# Mutating a minibinder against a dienelactone hydrolase domain

The surface covered by the binder consisted of an exposed β-strand, the helices flanking it and a few nearby loops. It belonged to a dienelactone hydrolase domain-containing protein from Gammaproteobacteria.

Target sequence: MATASQQAEADTAKMASMGYCFGGLCSLDLARTSSSILGAVSFHGLFLAPGNTEGKKITAKVLCLHGNDDPMVPVDSVIALDKELTAAGADWQVHAYGNTLHAFTNPAAASPEMGMAYNAMADRRSWASLVNFLEEVFE

Starting binder, 70 residues: RSLHEVEVERHELEPGVVLEIIRRGGSQVVVPRVDSLQVLFIVRPEPDGRLPPIREERVERVLEVLRRFR

Co-folded model of the target and the binder:
């Protein structure tokens, strides 16, 4: 009785992950490890793969909110992610914001010489994309 | 010295609306939940052990999105 009821509650739970900077990479890694999450969102995170996910399928939807000028994520890294997620069969999106550095969601970021700066429009646009994504994965 | 200890702080804000904060070894996951829907906010601390500033309003905005599904 109790075990079956607990199982039914767990089977109806819906979960998504999200994170900023290194938390964004962690969120992406949850999707890569075949977690039961419905969606994963990364804000200005690295894309580096952990190296033990080759051949695995990704069932979570993936949204990466990317500053196009982020020096920590060069264009080759974006291309590698596209190939990885496509090969994994993921429903994935990368939203790239022009003229936008690392930490673009943090109003206190003001170190463009270090590759980090707030961008109000990218902050606003990326949040709108997050909301739309959550509505999609929880529908 | 227990880097593997897990602290769980749970706040029921109203029936079916819960905020959990899960801490382990300096890492933090903030979990807004409405009914069966939950979002894991993954937060990494700064190198000096300080958590990055996370505006409480982001968590509240996610809760508002989740409430739309009620």
């Amino acid at each position: 009785m109790a075990t079956a009821s607990q199982q039914a509650e767990a089977d109806t739970a819906k979960m998504a992950s999200m994170g900023y900077c290194f938390g964004g990479l962690c969120s992406l890694d949850l999707a890569r490890t075949s977690s039961s999450i419905l969606g994963a969102v990364s804000f200005h995170g690295l894309f580096l793969a952990p190296g033990n996910t080759e051949g695995k399928k990704i069932t979570a939807k993936v949204l990466c909110l990317h500053g196009n000028d982020d020096p920590m994520v060069p264009v080759d890294s974006v291309i590698a992610l596209d190939k990885e997620l496509t090969a994994a069969g993921a429903d994935w999106q990368v939203h790239a914001y022009g003229n936008t550095l690392h930490a673009f969601t943090n109003p206190a970021a003001a170190s463009p010489e270090m590759g980090m700066a707030y961008n109000a429009m990218a902050d606003r646009r990326s949040w709108a994309s997050l909301v739309n994504f959550l509505e999609e994965v929880f529908e | 010295r227990s880097l593997h200890e897990v602290e769980v702080e749970r706040h029921e804000l109203e029936p079916g609306v819960v905020l959990e904060i899960i801490r382990r070894g300096g890492s933090q996951v903030v979990v807004p939940r409405v009914d069966s829907l939950q979002v894991l906010f993954i937060v990494r601390p700064e190198p000096d052990g300080r958590l990055p500033p996370i505006r409480e309003e982001r968590v509240e905005r996610v809760l508002e999105v989740l409430r739309r599904f009620r």

The binder's fourth strand paired with the target strand running from K14 to Y20, while its helix lay against target W127, V131, L134, E135 and F138. All structures and binding effects here were computed, not measured. Each trial mutated the running best binder, beginning with this one.

## Trial 1: R58F

In the binder helix, R58 touched target Y20 and W127 and hydrogen-bonded to T105. R58F was predicted to improve binding and became the running best.

The phenylalanine kept only W127, while binder F41 gained target G19. Aromatic packing may have outweighed the lost hydrogen bonds in this background.

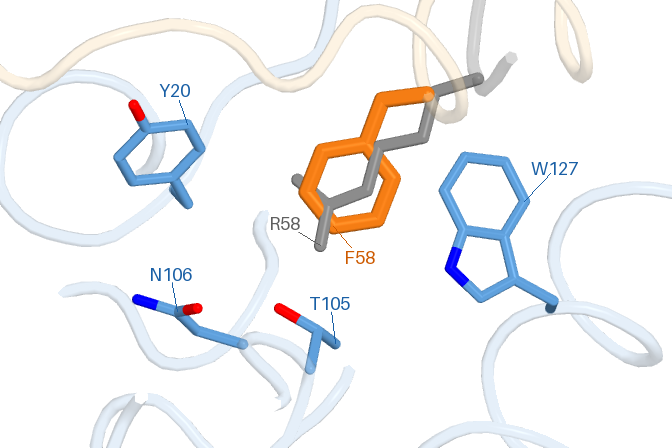
R58F, with the old side chain gray, the new one orange, and target Y20, T105, N106 and W127 blue. Dashes in these pictures mark polar contacts in a single prediction; the text counts only contacts that most of the models share.

## Trial 2: P53K

The binder's loop residue P53 hydrogen-bonded through its backbone to target Y20. Predicted binding after P53K was on par with that of the running best, so proline stayed.

Lysine found no lasting partner. Binder I54 and R55 picked up target P107 and Y20 as other loop contacts lapsed, suggesting an even trade.

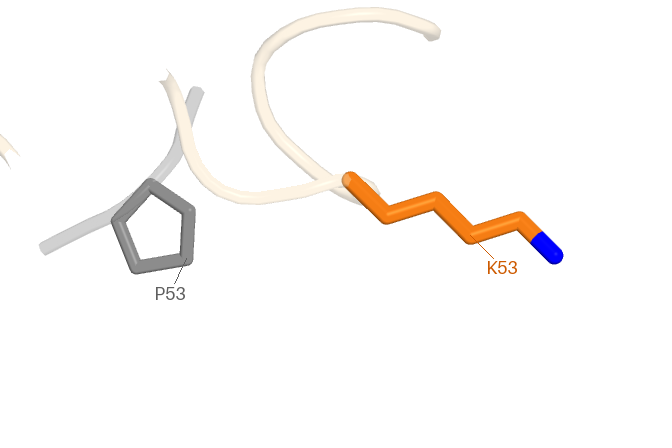
P53K, with the old binder laid onto the new pose and no target residue close enough to draw.

## Trial 3: V43F

At the end of the binder's pairing strand, V43 only grazed target Y20. The V43F variant was expected to bind better and was carried forward.

F43 rested against Y20, so the larger ring probably bridged a gap that valine could not.

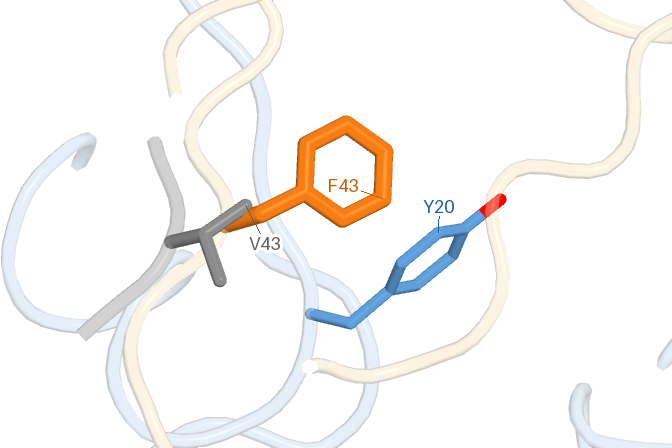
V43F beside target Y20.

## Trial 4: R55D

From a binder loop, R55 formed a salt bridge with target D123, hydrogen-bonded to the T105 backbone and touched P107. The computed verdict on R55D was reduced binding, and it was dropped.

Aspartate held none of these contacts. It lacks arginine's reach and hydrogen-bond donors, and D123 may have repelled its negative charge.

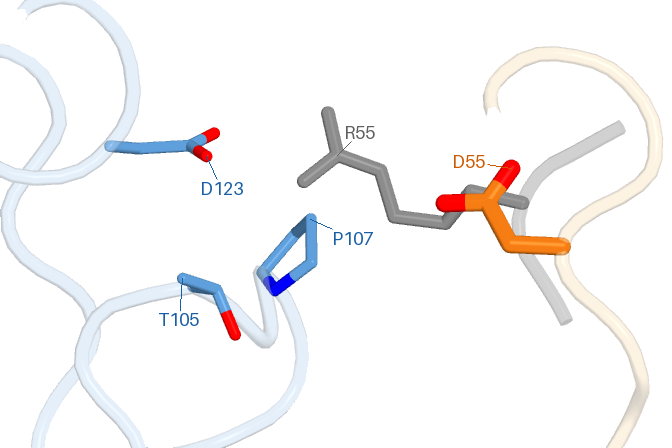
R55D with target T105, P107 and D123.

## Trial 5: I22V, Q38D and R68Q

Binder I22, in the second strand, had no regular target partner. Q38 paired with the backbone of target K14 and A16 and touched M15, while R68, in the helix, formed a salt bridge with target E135. Together the mutations greatly destabilized the modelled complex and were discarded.

No reliable placement of the binder emerged. Removing the salt bridge and putting aspartate, a poor strand former, in the pairing strand could both have contributed.

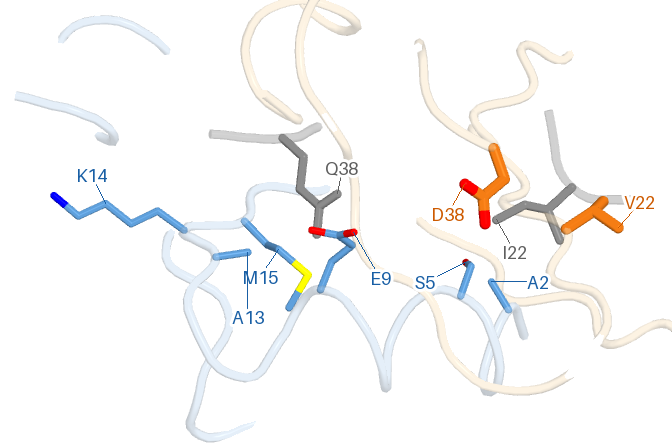
Q38D and I22V laid onto the earlier design's pose, near target residues including A13, K14 and M15.

## Trial 6: P47V, R55T and V62A

In the binder loop, P47 touched target F22, and R55 held target T105, P107 and D123. Binder V62, in the helix, met target L134. The combination was predicted to weaken binding sharply and was not kept.

V47 still reached F22, but T55 lost its partners and A62 merely brushed target W127. Shortening either of those side chains might have been costly.

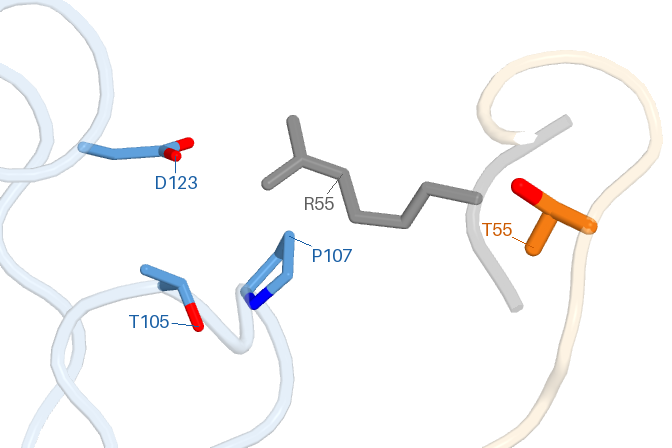
R55T with target T105, P107 and D123.

## Trial 7: L40Q

Midway along the binder's pairing strand, L40 lay against target M15 and S17 and made backbone hydrogen bonds with A16 and M18. Modelled binding after L40Q was worse than that of the running best, so leucine stayed.

Glutamine preserved the backbone bonds and the M15 contact but lost S17. A polar amide probably covered this patch less well.

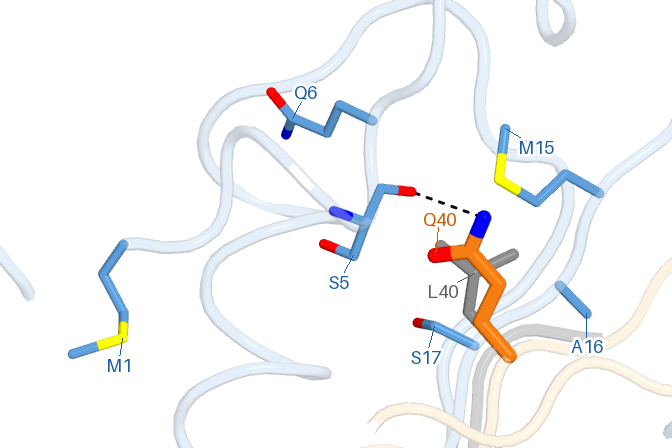
L40Q near target residues including M15, A16 and S17.

## Trial 8: V65L

V65, in the binder helix, touched target V131. The V65L variant was expected to bind less well and was set aside.

Leucine reached both V131 and L134, but binder F41, F43 and F69 lost target G19, Y20 and E139, respectively. The extra bulk may have gained local packing at the expense of the wider fit.

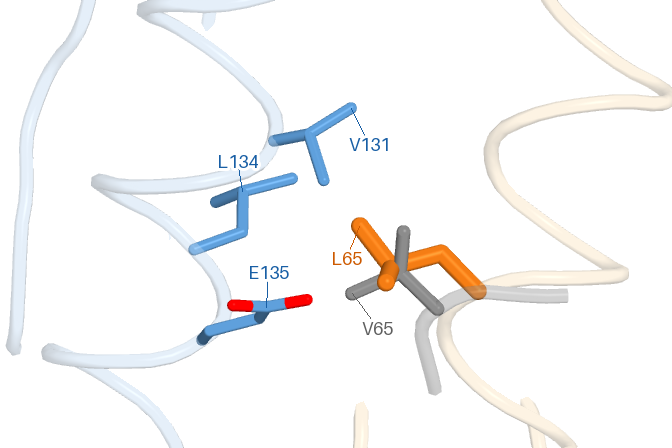
V65L with target V131, L134 and E135.

## Trial 9: Q38F, F41Y and F69L

On the binder strand, Q38 engaged target K14, M15 and A16, and F41 covered target M18, G19 and Y20. At the helix end, F69 touched target E135, F138 and E139. The predicted verdict was greatly reduced binding, and the running best stood.

F38 maintained the strand pairing, whereas Y41 lost G19 and L69 lost E139. These modest changes did not readily explain so large a drop.

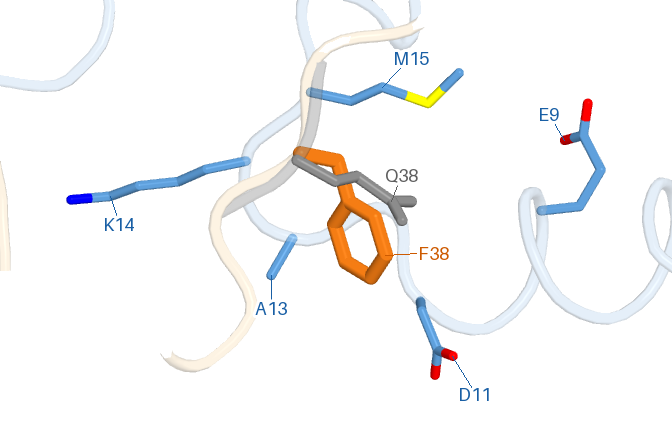
Q38F near target residues including A13, K14 and M15.

## Trial 10: I22W

I22 sat in the binder's second strand without a persistent target contact. I22W strongly destabilized the computed complex and was rejected.

Tryptophan also found no partner, and binder F69 lost target E139. The contacts left the result largely unexplained, although a bulky ring might have strained the binder's own fold.

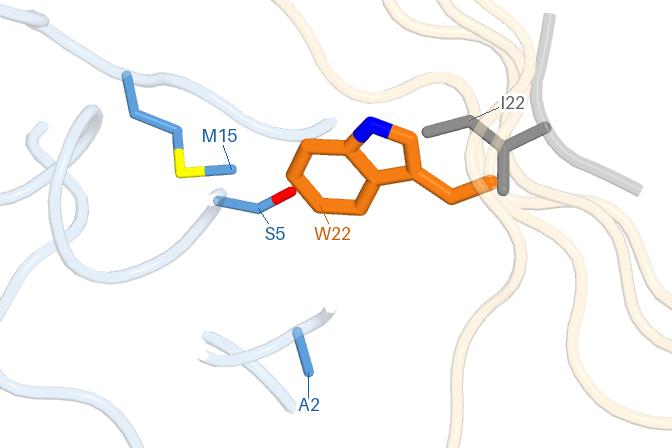
I22W with target A2, S5 and M15.

## Trial 11: V39F

V39 pointed from the binder strand toward target A16, M18 and F138. V39F was predicted to weaken binding severely, so valine remained.

The ring added target S17 and L134 but gave up F138, and binder F41 lost target G19 and Y20. The space between the target's strand and helix was probably too tight for phenylalanine.

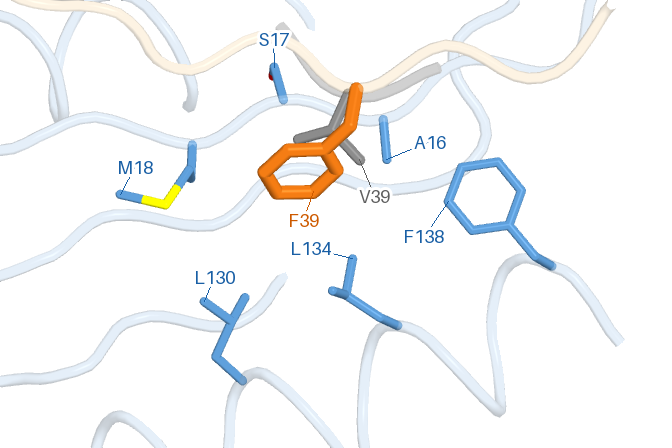
V39F among target A16, S17, M18, L130, L134 and F138.

## Trial 12: R44S

Just past the pairing strand, binder R44 lay along target F22, G23 and C26. Computed binding after R44S fell below that of the running best, and arginine was retained.

Serine reached only F22. Arginine's long side chain likely served as a packing surface here, a role easily overlooked in a charged residue.

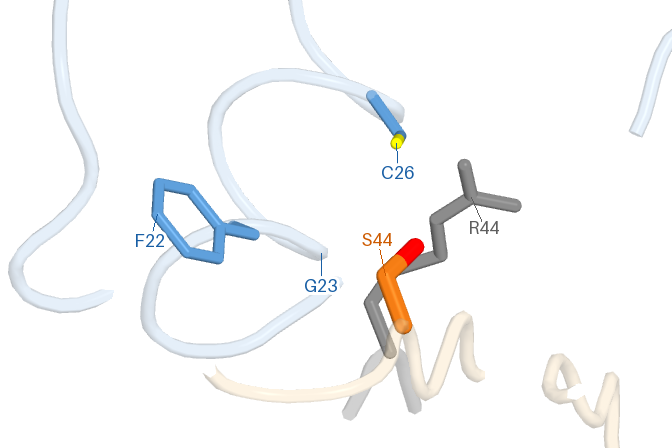
R44S with target F22, G23 and C26.

## Trial 13: F41D, F58W and F69R

Binder F41 covered target M18, G19 and Y20; binder F58 met Y20 and W127; and binder F69 met E135, F138 and E139. The triple variant was expected to bind far worse and went no further.

Its position on the target was too uncertain to assign contacts. Placing charges against largely nonpolar patches was a plausible cause, though no mutation could be singled out.

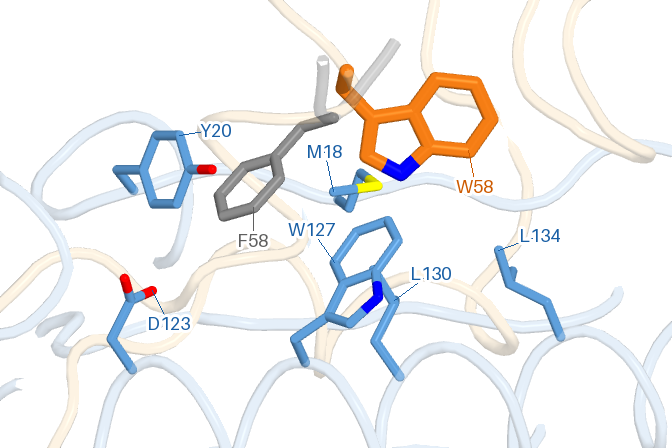
F58W laid onto the earlier design's pose, near target residues including M18, Y20 and W127.

## Trial 14: F41M, P52N and F58R

Binder F41 lay over target M18, G19 and Y20. The binder's loop residue P52 skimmed target Y20, and its F58 touched Y20 and W127. These mutations stabilized the modelled complex, and the variant became the running best.

M41 kept only M18. N52 nestled against target Y20 and N106 and hydrogen-bonded to T105, while the restored R58 touched W127 and formed a salt bridge with target D123. Arginine had lacked that bridge in the starting design, so its value may have depended on its neighbours. The gain could be credited only to the whole set.

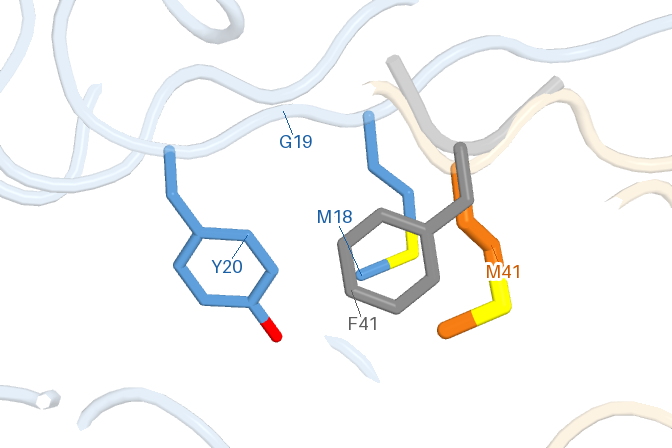
F41M with target M18, G19 and Y20.

## Trial 15: S36Y, R55W and R68Y

Binder S36, just before the pairing strand, bonded to the backbone of target K14. Binder R55 held target T105 and D123, and binder R68 paired with E135. The mutations were predicted to weaken binding greatly and were discarded.

The binder shifted, leaving Y36 and W55 without stable partners and Y68 against target V131. Aromatic rings apparently could not make up for the lost polar interactions.

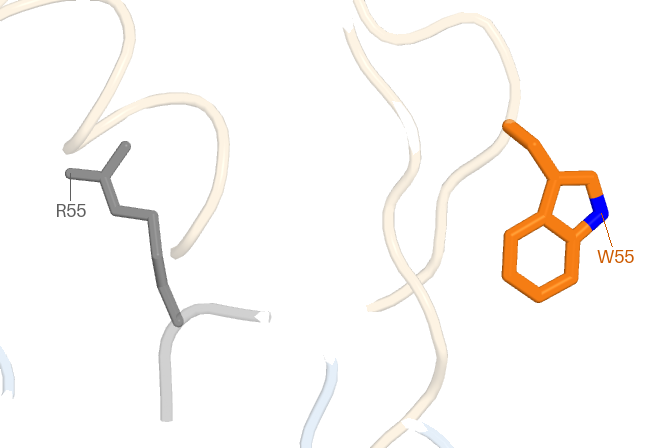
R55W, with the old binder laid onto the new pose and no target residue near enough to show.

## Trial 16: L40G, R58M and F69W

The side chain of binder L40 touched target M15 and S17; binder R58 engaged D123 and W127; and binder F69 met E135, F138 and E139. Predicted binding was worse than that of the running best, which stayed in place.

In a shifted pose, G40 retained only its backbone bonds, M58 moved to target Y20, and W69 traded E139 for target L134. Lost strand packing and the missing salt bridge may both have mattered.

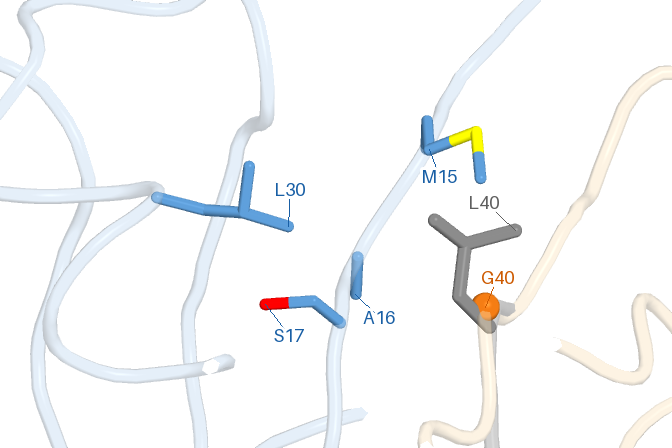
L40G with target M15, A16, S17 and L30.

## Trial 17: L37E

At the start of the binder's pairing strand, L37 rested on target K14 and F138. The L37E variant was expected to bind far less well and was rejected.

No dependable pose was found. Although glutamate might have paired with the lysine, the site probably called for nonpolar packing against its hydrocarbon stem and the F138 ring.

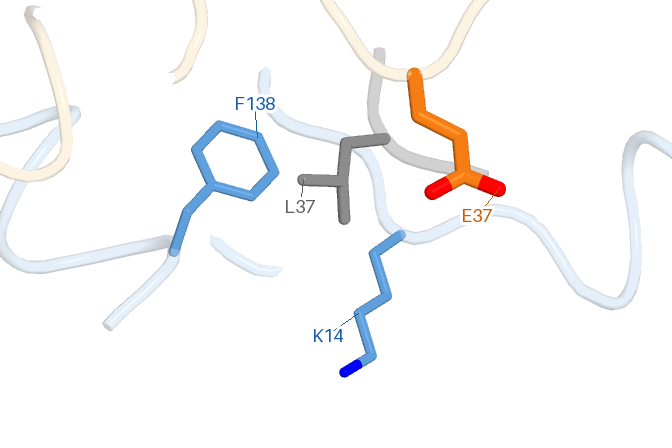
L37E laid onto the earlier design's pose, with target K14 and F138.

## Trial 18: Q38P, F43P and N52D

Binder Q38 paired with target K14 and A16 and touched A13 and M15. Binder F43 met target Y20, and binder N52 engaged Y20, T105 and N106. The computed verdict was much reduced binding, and the set was dropped.

P38 lost the backbone bond to K14, P43 scarcely reached Y20, and D52 had no lasting partner. Proline lacks a backbone NH and likely disrupted the strand, though the new charge could also have contributed.

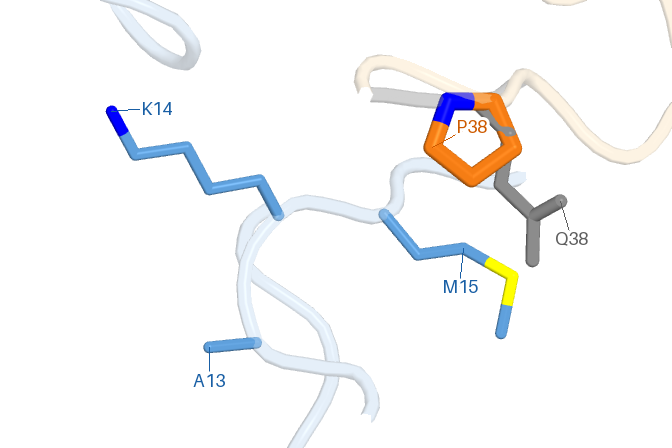
Q38P with target A13, K14 and M15.

## The final design

The overall best came from trial 14 and was predicted to bind far better than the start. It carried F41M, V43F and P52N, with position 58 back at arginine.

Final sequence: RSLHEVEVERHELEPGVVLEIIRRGGSQVVVPRVDSLQVLMIFRPEPDGRLNPIREERVERVLEVLRRFR

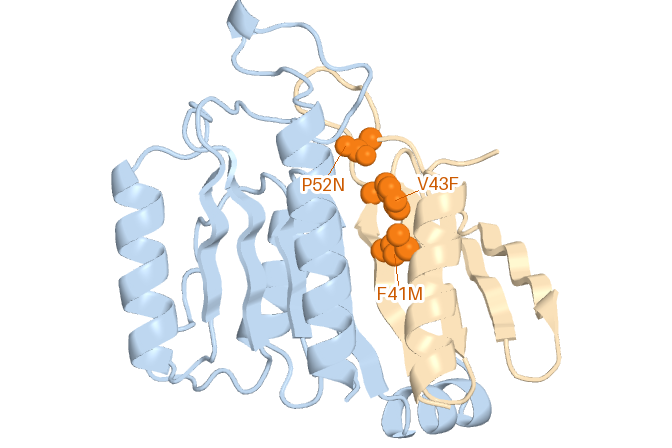
The final complex, with the target pale blue, the binder pale orange and side chains that differ from the start as orange spheres.

## What this target wants from a binder

The predictions favored a binder strand paired with the backbone of target K14 to Y20, carrying nonpolar side chains sized to their sites: leucine at 37 and 40, compact valine at 39, and phenylalanine at 43 to reach target Y20. In the binder helix, they preferred valine to leucine at 65. Binder V62 and F69 added packing, but were mutated only in combinations.

Around this core, the predictions favored binder arginines at 44, for packing, and at 55, facing target D123. Binder M41, N52 and R58 were supported only as a group, and the salt bridge from binder R68 to target E135 was never tested alone. The predictions argued against acidic residues at binder positions 37 and 55, a polar residue at 40, added bulk at 22, 39 and 65, and, less directly, proline in the pairing strand.